# Side-chain changes in a minibinder against an acyl-CoA thioesterase

The starting design was a 63-residue minibinder with three helices, modelled against an acyl-CoA thioesterase from Alphaproteobacteria.

Target sequence: MFSNTTKIEIQFGDCDPAGIVYYPNYFRFFDNATAALLSAAFDMHKRHWIEKHGILGIPMVDTGAKFSKPSRFGDIVEIRSEITDLGRSSFSVRHTLFKDGEQAIEAHEKRVWVGRDPENPEKIKSLPIPDDVRAVLSQQERTPR

Starting binder sequence: HKSFSVSPMALYGADVPGMTADDMAEIAVDAYREEHGDEAVDEEMRELIRQVVRKAFRAIHGQ

Predicted complex (target, then binder):
């Protein structure tokens, strides 16, 4: 299913006094990478596809990560993000962070398509993923051949 | 015996304005049902998920 790669440079503010990334900041990087994944799929910024699809957001209901190697101030890392499952209202994302060509972290997120109930706008609930969105997220990036 | 847990880091990422612990709990029940099927979500499991998610959400968001 759909995938995207982002690069980030580890900033001073991401790190503890030893210059190693303070671990909760990795989850912020992954959250941003999920937004970038969907923005690449929809070819527009998050604020626009949130409004276009009439949702409030895509909150997480679960996440976790396995950490193999730390990242340091000044490192340039790549995050490969991919859709791994599509449910009725929920979808899964896998993130793999690479440092110097080696996998340093593997993370997962379970996200939900969430907005106001069309029949009771005071209520915030899971909404079905629209068919056009499902079609886009089910695509794989084209490979040259 | 049934068990359920939630990663606290997921609930830090709950960035929907106006969403309550109860809203989040029901969203989590729906996601669990989608992943594991209707048979996995009897009343006991639904209540367990709601209790765990509401408790963690309140602990993180101070509600």

The binder's S7 hydrogen-bonded to the backbone of target T63. In its first helix, M9 rested on target P24 and F27, and A10 on target residues 60–63. The following loop set V16 against target L56 and P59. From the second helix, M24 met target V61, I27 met target V112, V114 and K125, and D30 hydrogen-bonded to target S126. Binder E34 made hydrogen bonds along the backbone of target R88, S89 and S90.

All structures and binding outcomes here were computed, and none was checked by experiment. Each variant was compared with the parent, the best design at that point, and every change refers to a binder residue.

## E34->L/E35->W

Predicted binding was far weaker with E34->L/E35->W. Neither new residue could be placed reliably, so no new contacts could be read. Leucine cannot make the side-chain hydrogen bonds that glutamate offered target residues 88–90, a plausible cause, although the tryptophan may also have contributed.

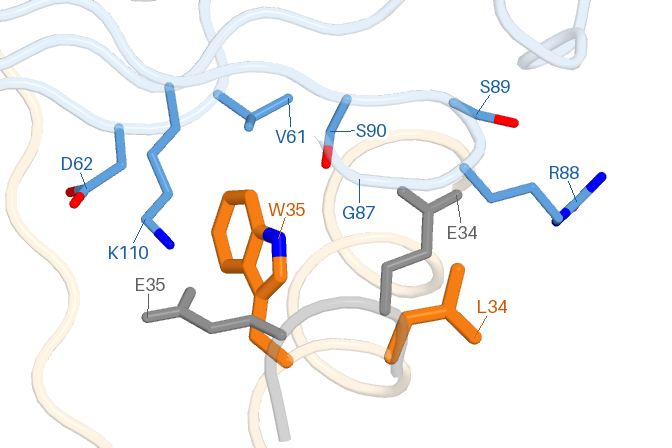
E34->L/E35->W near target R88, S89, S90 and K110, with old side chains gray, new ones orange and target residues blue. The close-ups each come from a single predicted structure, whose polar contacts are dashed; a bond that most other predictions lack is treated as absent in the text.

## A10->L/V16->L

This pair weakened predicted binding. Where A10 had lain against four target residues, L10 only grazed M60, while L16 added target G57 and V114 to its contacts. The loss at position 10 may have outweighed that gain.

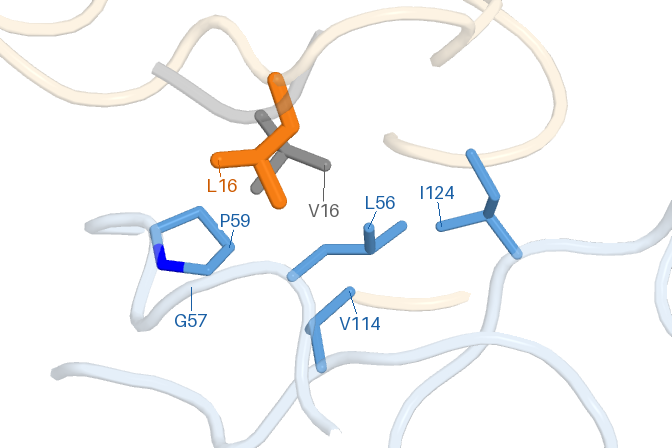
V16->L with target L56, G57, P59 and V114.

## G13->F

G13->F strengthened predicted binding, and the variant became the parent. Glycine, in the loop after the first helix, had hardly reached target P59 and M60. Phenylalanine lay against target F27, R28, D31 and M60, and binder M9 gained contact with target T63. The ring probably covered exposed nonpolar surface, including the carbon portions of the charged side chains.

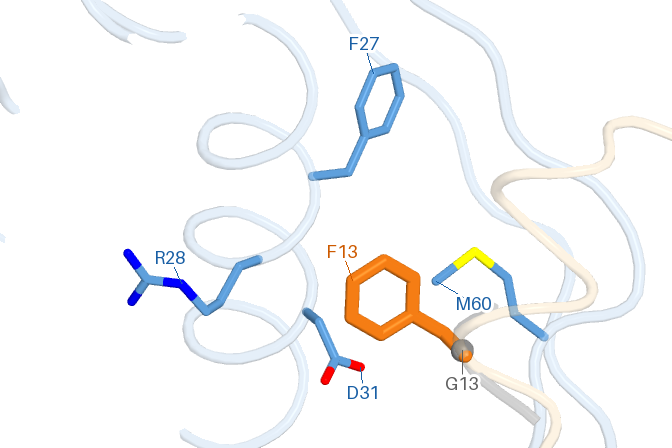
G13->F with target F27, R28, D31 and M60.

## F13->D

Aspartate at position 13 gave weaker predicted binding. It formed a salt bridge with target R111, but lost the ring's packing and put a negative charge near target D31. The new ion pair apparently could not cover those costs.

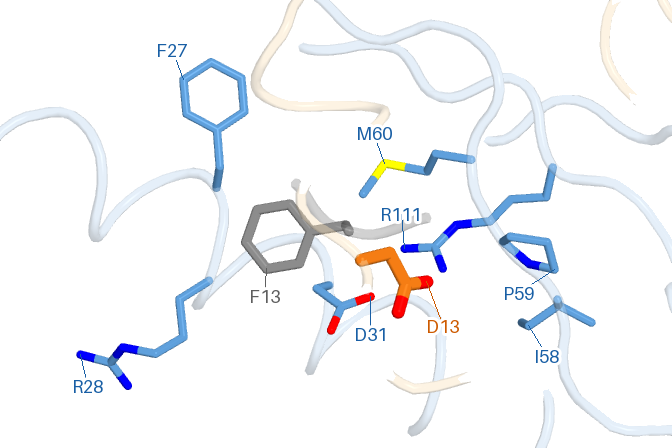
F13->D with target F27, R28, D31, M60 and R111.

## A10->I

Predicted binding fell with A10->I. Isoleucine kept the contacts with target M60, D62 and T63 and added V61, while binder M9 lost target T63. The contacts do not clearly explain the decline, though a branched side chain may fit poorly so close to the target strand.

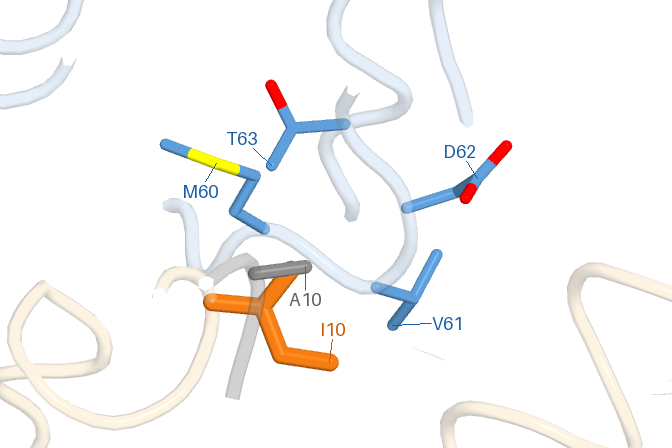
A10->I with target M60, V61, D62 and T63.

## A28->F/R54->K

With A28->F/R54->K, predicted binding was stronger, and both changes were carried forward. In the second helix, F28 packed against target V61, which alanine had only brushed, and binder F13 gained a backbone hydrogen bond with target M60. Binder M24 lost target V61, and binder M9 and A10 lost target T63. Position 54, in the third helix, had no lasting target contact with either residue. That makes F28 the likelier contributor, but it was not tested alone.

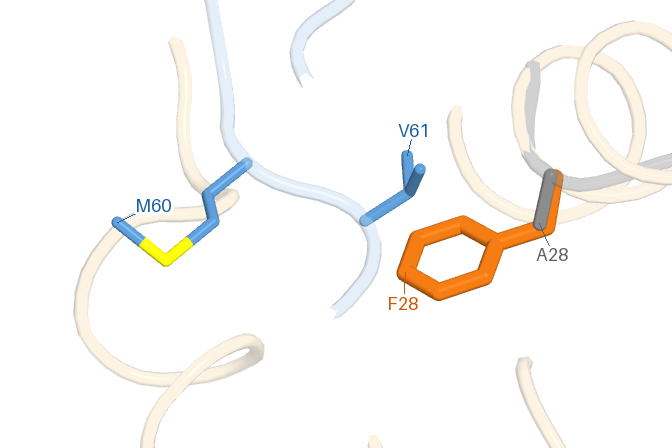
A28->F with target M60 and V61.

## E34->Q

The change to glutamine weakened predicted binding. Q34 kept the hydrogen bonds to the backbone of target residues 88–90, and binder D30 even gained a salt bridge with target R88. Lost contacts therefore did not explain the result. The missing charge may have mattered, since a carboxylate generally accepts stronger hydrogen bonds from backbone NH groups than an amide does.

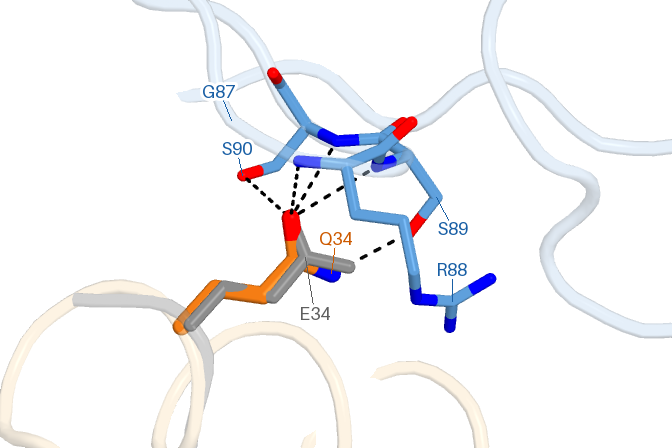
E34->Q with target G87, R88, S89 and S90.

## F13->Y/E34->H

This variant also had weaker predicted binding than the parent. Y13 exchanged packing on target R28 for a hydrogen bond to its backbone. H34 touched target G87 and bonded to S90, but lost the backbone hydrogen bonds along residues 88–90, which may have been the greater cost.

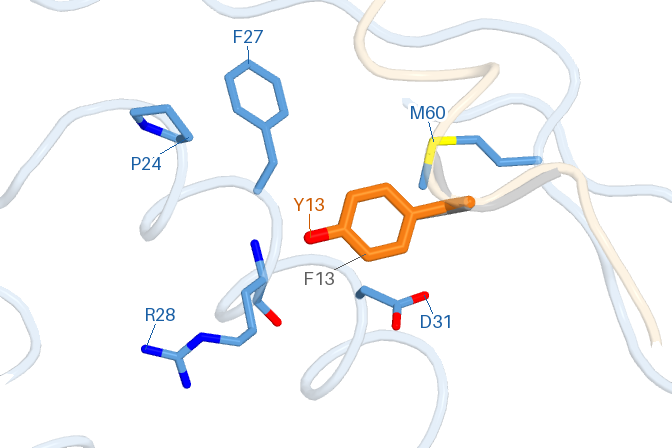
F13->Y with target F27, R28, D31 and M60.

## M9->Y/V16->I

Predicted binding was essentially unchanged by M9->Y/V16->I, and the parent stayed. Y9 added target Y23, and I16 added target G57 and V114. However, binder S7 and F13 lost their hydrogen bonds to the backbone of target T63 and M60, so gains and losses may have cancelled.

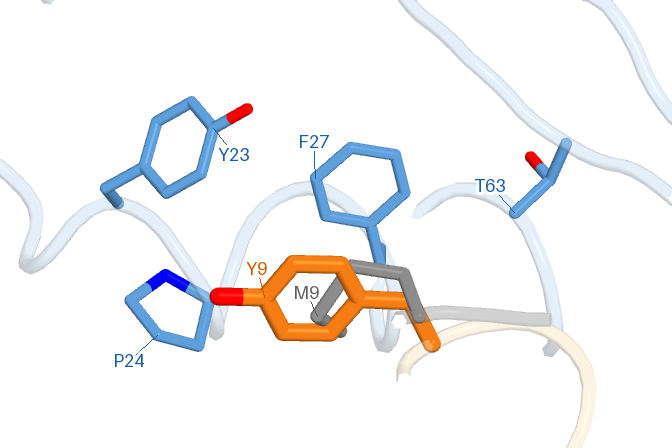
M9->Y with target Y23, P24 and F27.

## A10->V/D23->M

Together, A10->V/D23->M lowered predicted binding. V10 added contact with target T63, but binder S7 lost its hold on that residue, and binder F13 lost its bond to target M60. M23, in the second helix, touched target I124 just as aspartate had. Extra bulk at position 10 may have unsettled its neighbours.

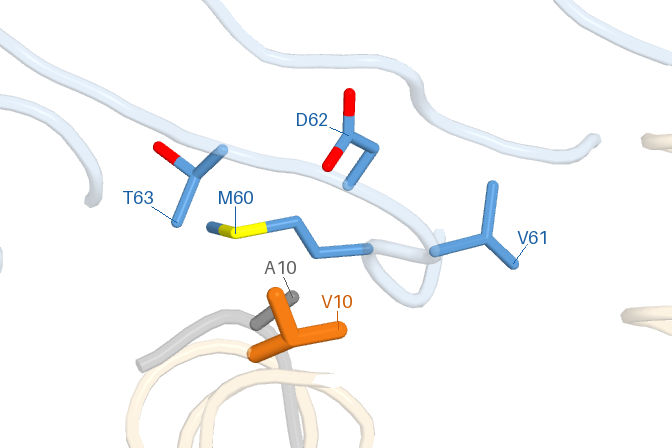
A10->V with target M60, V61, D62 and T63.

## F13->M/M19->F

A large drop in predicted binding followed F13->M/M19->F. M13 retained target D31 and M60 but lost F27, R28 and the backbone hydrogen bond. In the same loop, F19 spread beyond target I124 to L56 and V114, while binder I27 lost target K125. A flexible methionine probably replaced the flat ring poorly, although F19 could have shared the cost.

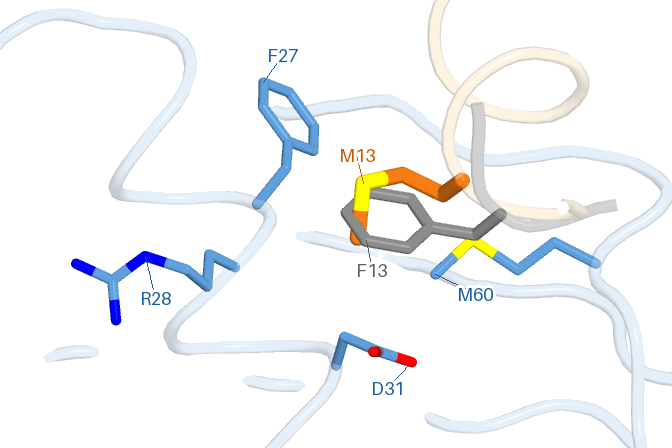
F13->M with target F27, R28, D31 and M60.

## F13->Y/G18->I

Predicted binding came out weaker for F13->Y/G18->I. Tyrosine kept the ring's packing and bonded to the backbone of target R28, but lost the bond to target M60. Loop residue I18 settled against target I124, which glycine had only skimmed, as binder M19 left it. Binder D15 gained a salt bridge with target K46. These mixed shifts did not point to one cause.

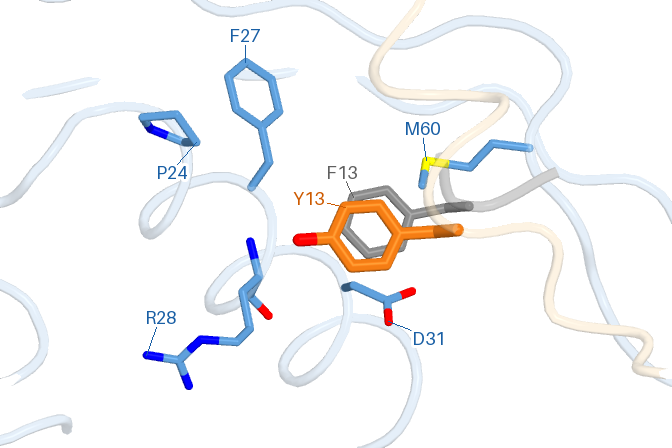
F13->Y with target P24, F27, R28, D31 and M60.

## M9->F/E34->S

The M9->F/E34->S variant was predicted to bind far more weakly. F9 added target Y23, and binder S7 lost its hydrogen bond, as had happened with Y9. S34 scarcely reached target S90. Since the Y9 variant had held level, serine's inability to span the gap to the target backbone was the likelier cause.

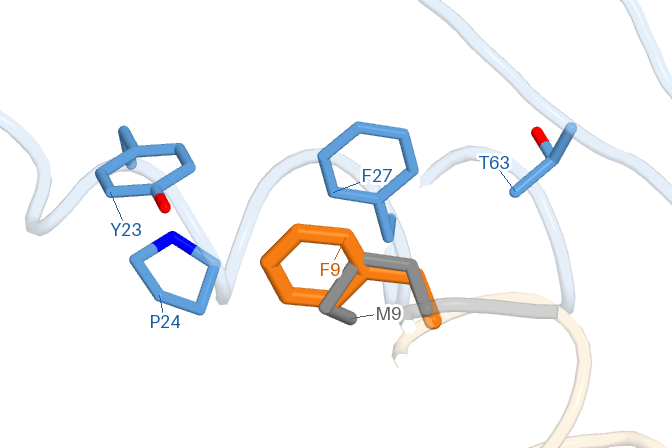
M9->F with target Y23, P24 and F27.

## F13->P/E34->D

These changes left predicted binding weaker. The shorter D34 still hydrogen-bonded to the backbone of target residues 88–90. P13 touched only target M60 and, having no backbone NH, could not donate a hydrogen bond. The contacts implicated proline more than aspartate, without separating their effects.

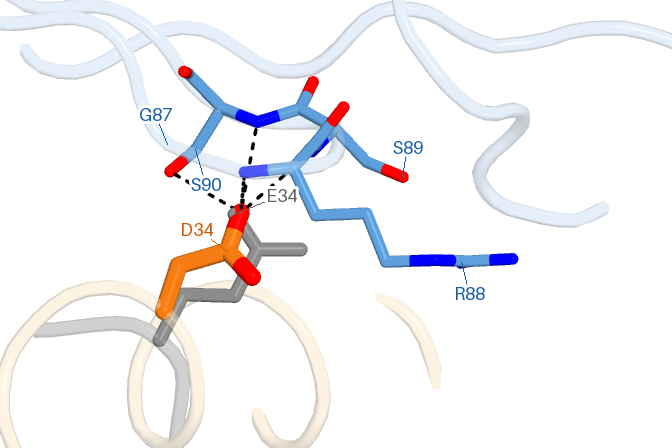
E34->D with target G87, R88, S89 and S90.

## M9->D/F13->G

Predicted binding weakened sharply with M9->D/F13->G. G13 made no consistent target contact, and D9 lost target P24 while placing a charge against target F27. Both changes removed nonpolar cover from the same target helix, which probably accounted for the size of the decline.

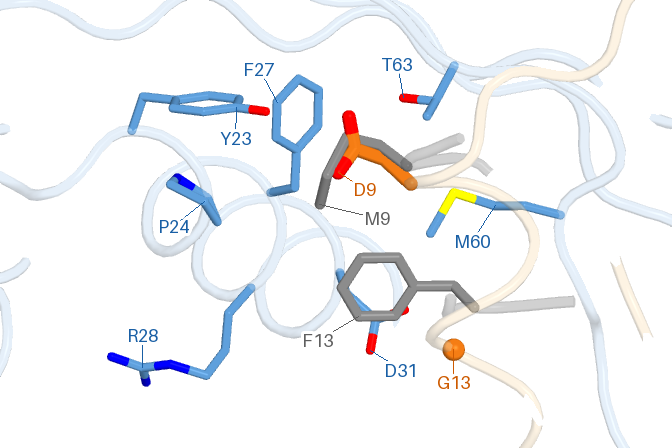
M9->D/F13->G with target P24, F27, R28, D31 and M60.

## A10->K/F13->Y

Weaker predicted binding resulted from A10->K/F13->Y. K10 formed a salt bridge with target D62 and touched T63, but left M60 and V61, and binder S7 lost both its contacts with target T63. Y13 preserved the phenylalanine's contacts and again bonded to the backbone of target R28. The disruption around position 10 looked the more likely cause.

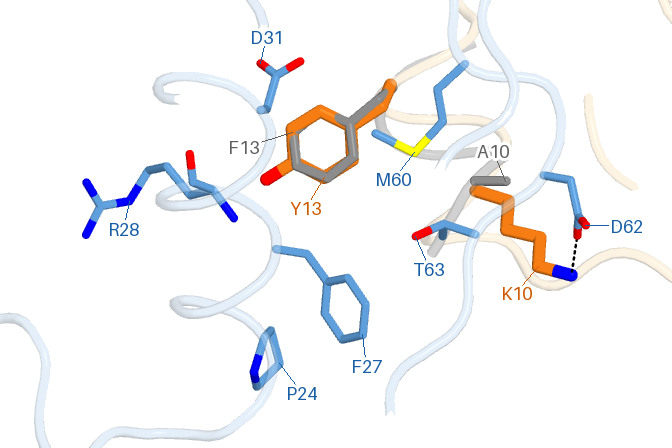
A10->K/F13->Y with target F27, R28, D31, M60, D62 and T63.

## S7->N/M19->I

Predicted binding grew stronger with S7->N/M19->I, making this variant the parent. Both loop residues kept their partners: N7 bonded to the backbone of target T63, and I19 packed against target I124. Elsewhere, binder A31 reached target V61 and binder E35 paired with target K110, while binder F13 lost its backbone bond. Those same gains had appeared in weaker variants, so the contacts left the improvement unexplained, and neither change could be credited alone.

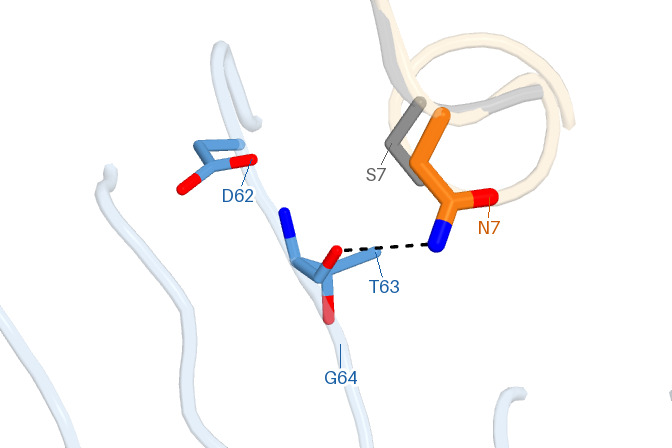
S7->N with target D62, T63 and G64.

## V16->M/D30->V

V16->M/D30->V reduced predicted binding. M16 added target G57 and V114, as leucine and isoleucine had. V30 touched target S126 but could not keep aspartate's hydrogen bond to it, and binder E35 lost its salt bridge with target K110. These polar losses may have outweighed the added packing.

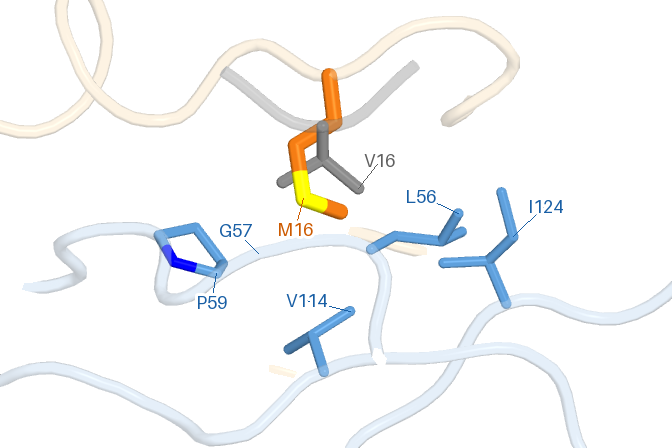
V16->M with target L56, G57, P59 and V114.

## The final design

The best design carried S7->N/G13->F/M19->I/A28->F/R54->K. Its predicted binding was far stronger than that of the starting design, and its interface was modelled with confidence.

Final binder sequence: HKSFSVNPMALYFADVPGITADDMAEIFVDAYREEHGDEAVDEEMRELIRQVVKKAFRAIHGQ

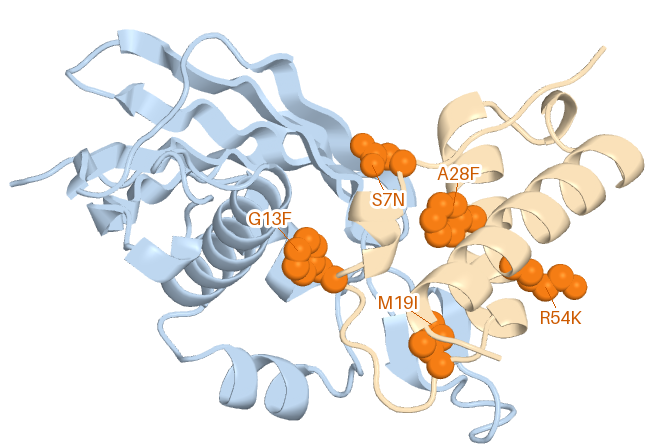
The whole final complex, with the target pale blue, the binder pale orange and side chains that differ from the start as orange spheres.

## What this target wants from a binder

The predictions favored phenylalanine at binder position 13, against target F27, R28, D31 and M60, and glutamate at position 34, against the backbone of target residues 88–90. Every variant replacing either had weaker predicted binding, although only F13->D and E34->Q tested a replacement alone. They also favored alanine at position 10, where all variants with larger residues fared worse.

Around those positions, the favored design set nonpolar binder residues on nonpolar target surface: M9 on P24 and F27, V16 on L56 and P59, I19 on I124, I27 on V112 and V114, and F28 on V61. Binder N7, D30 and E35 supplied polar links to target T63, S126 and K110. Larger residues at positions 9 and 16 added contacts, but no variant containing them improved.

The predictions argued against placing an acid beside target D31, removing the charge or backbone hydrogen bonds at binder position 34, and giving up close packing at binder positions 10 or 13 for a salt bridge.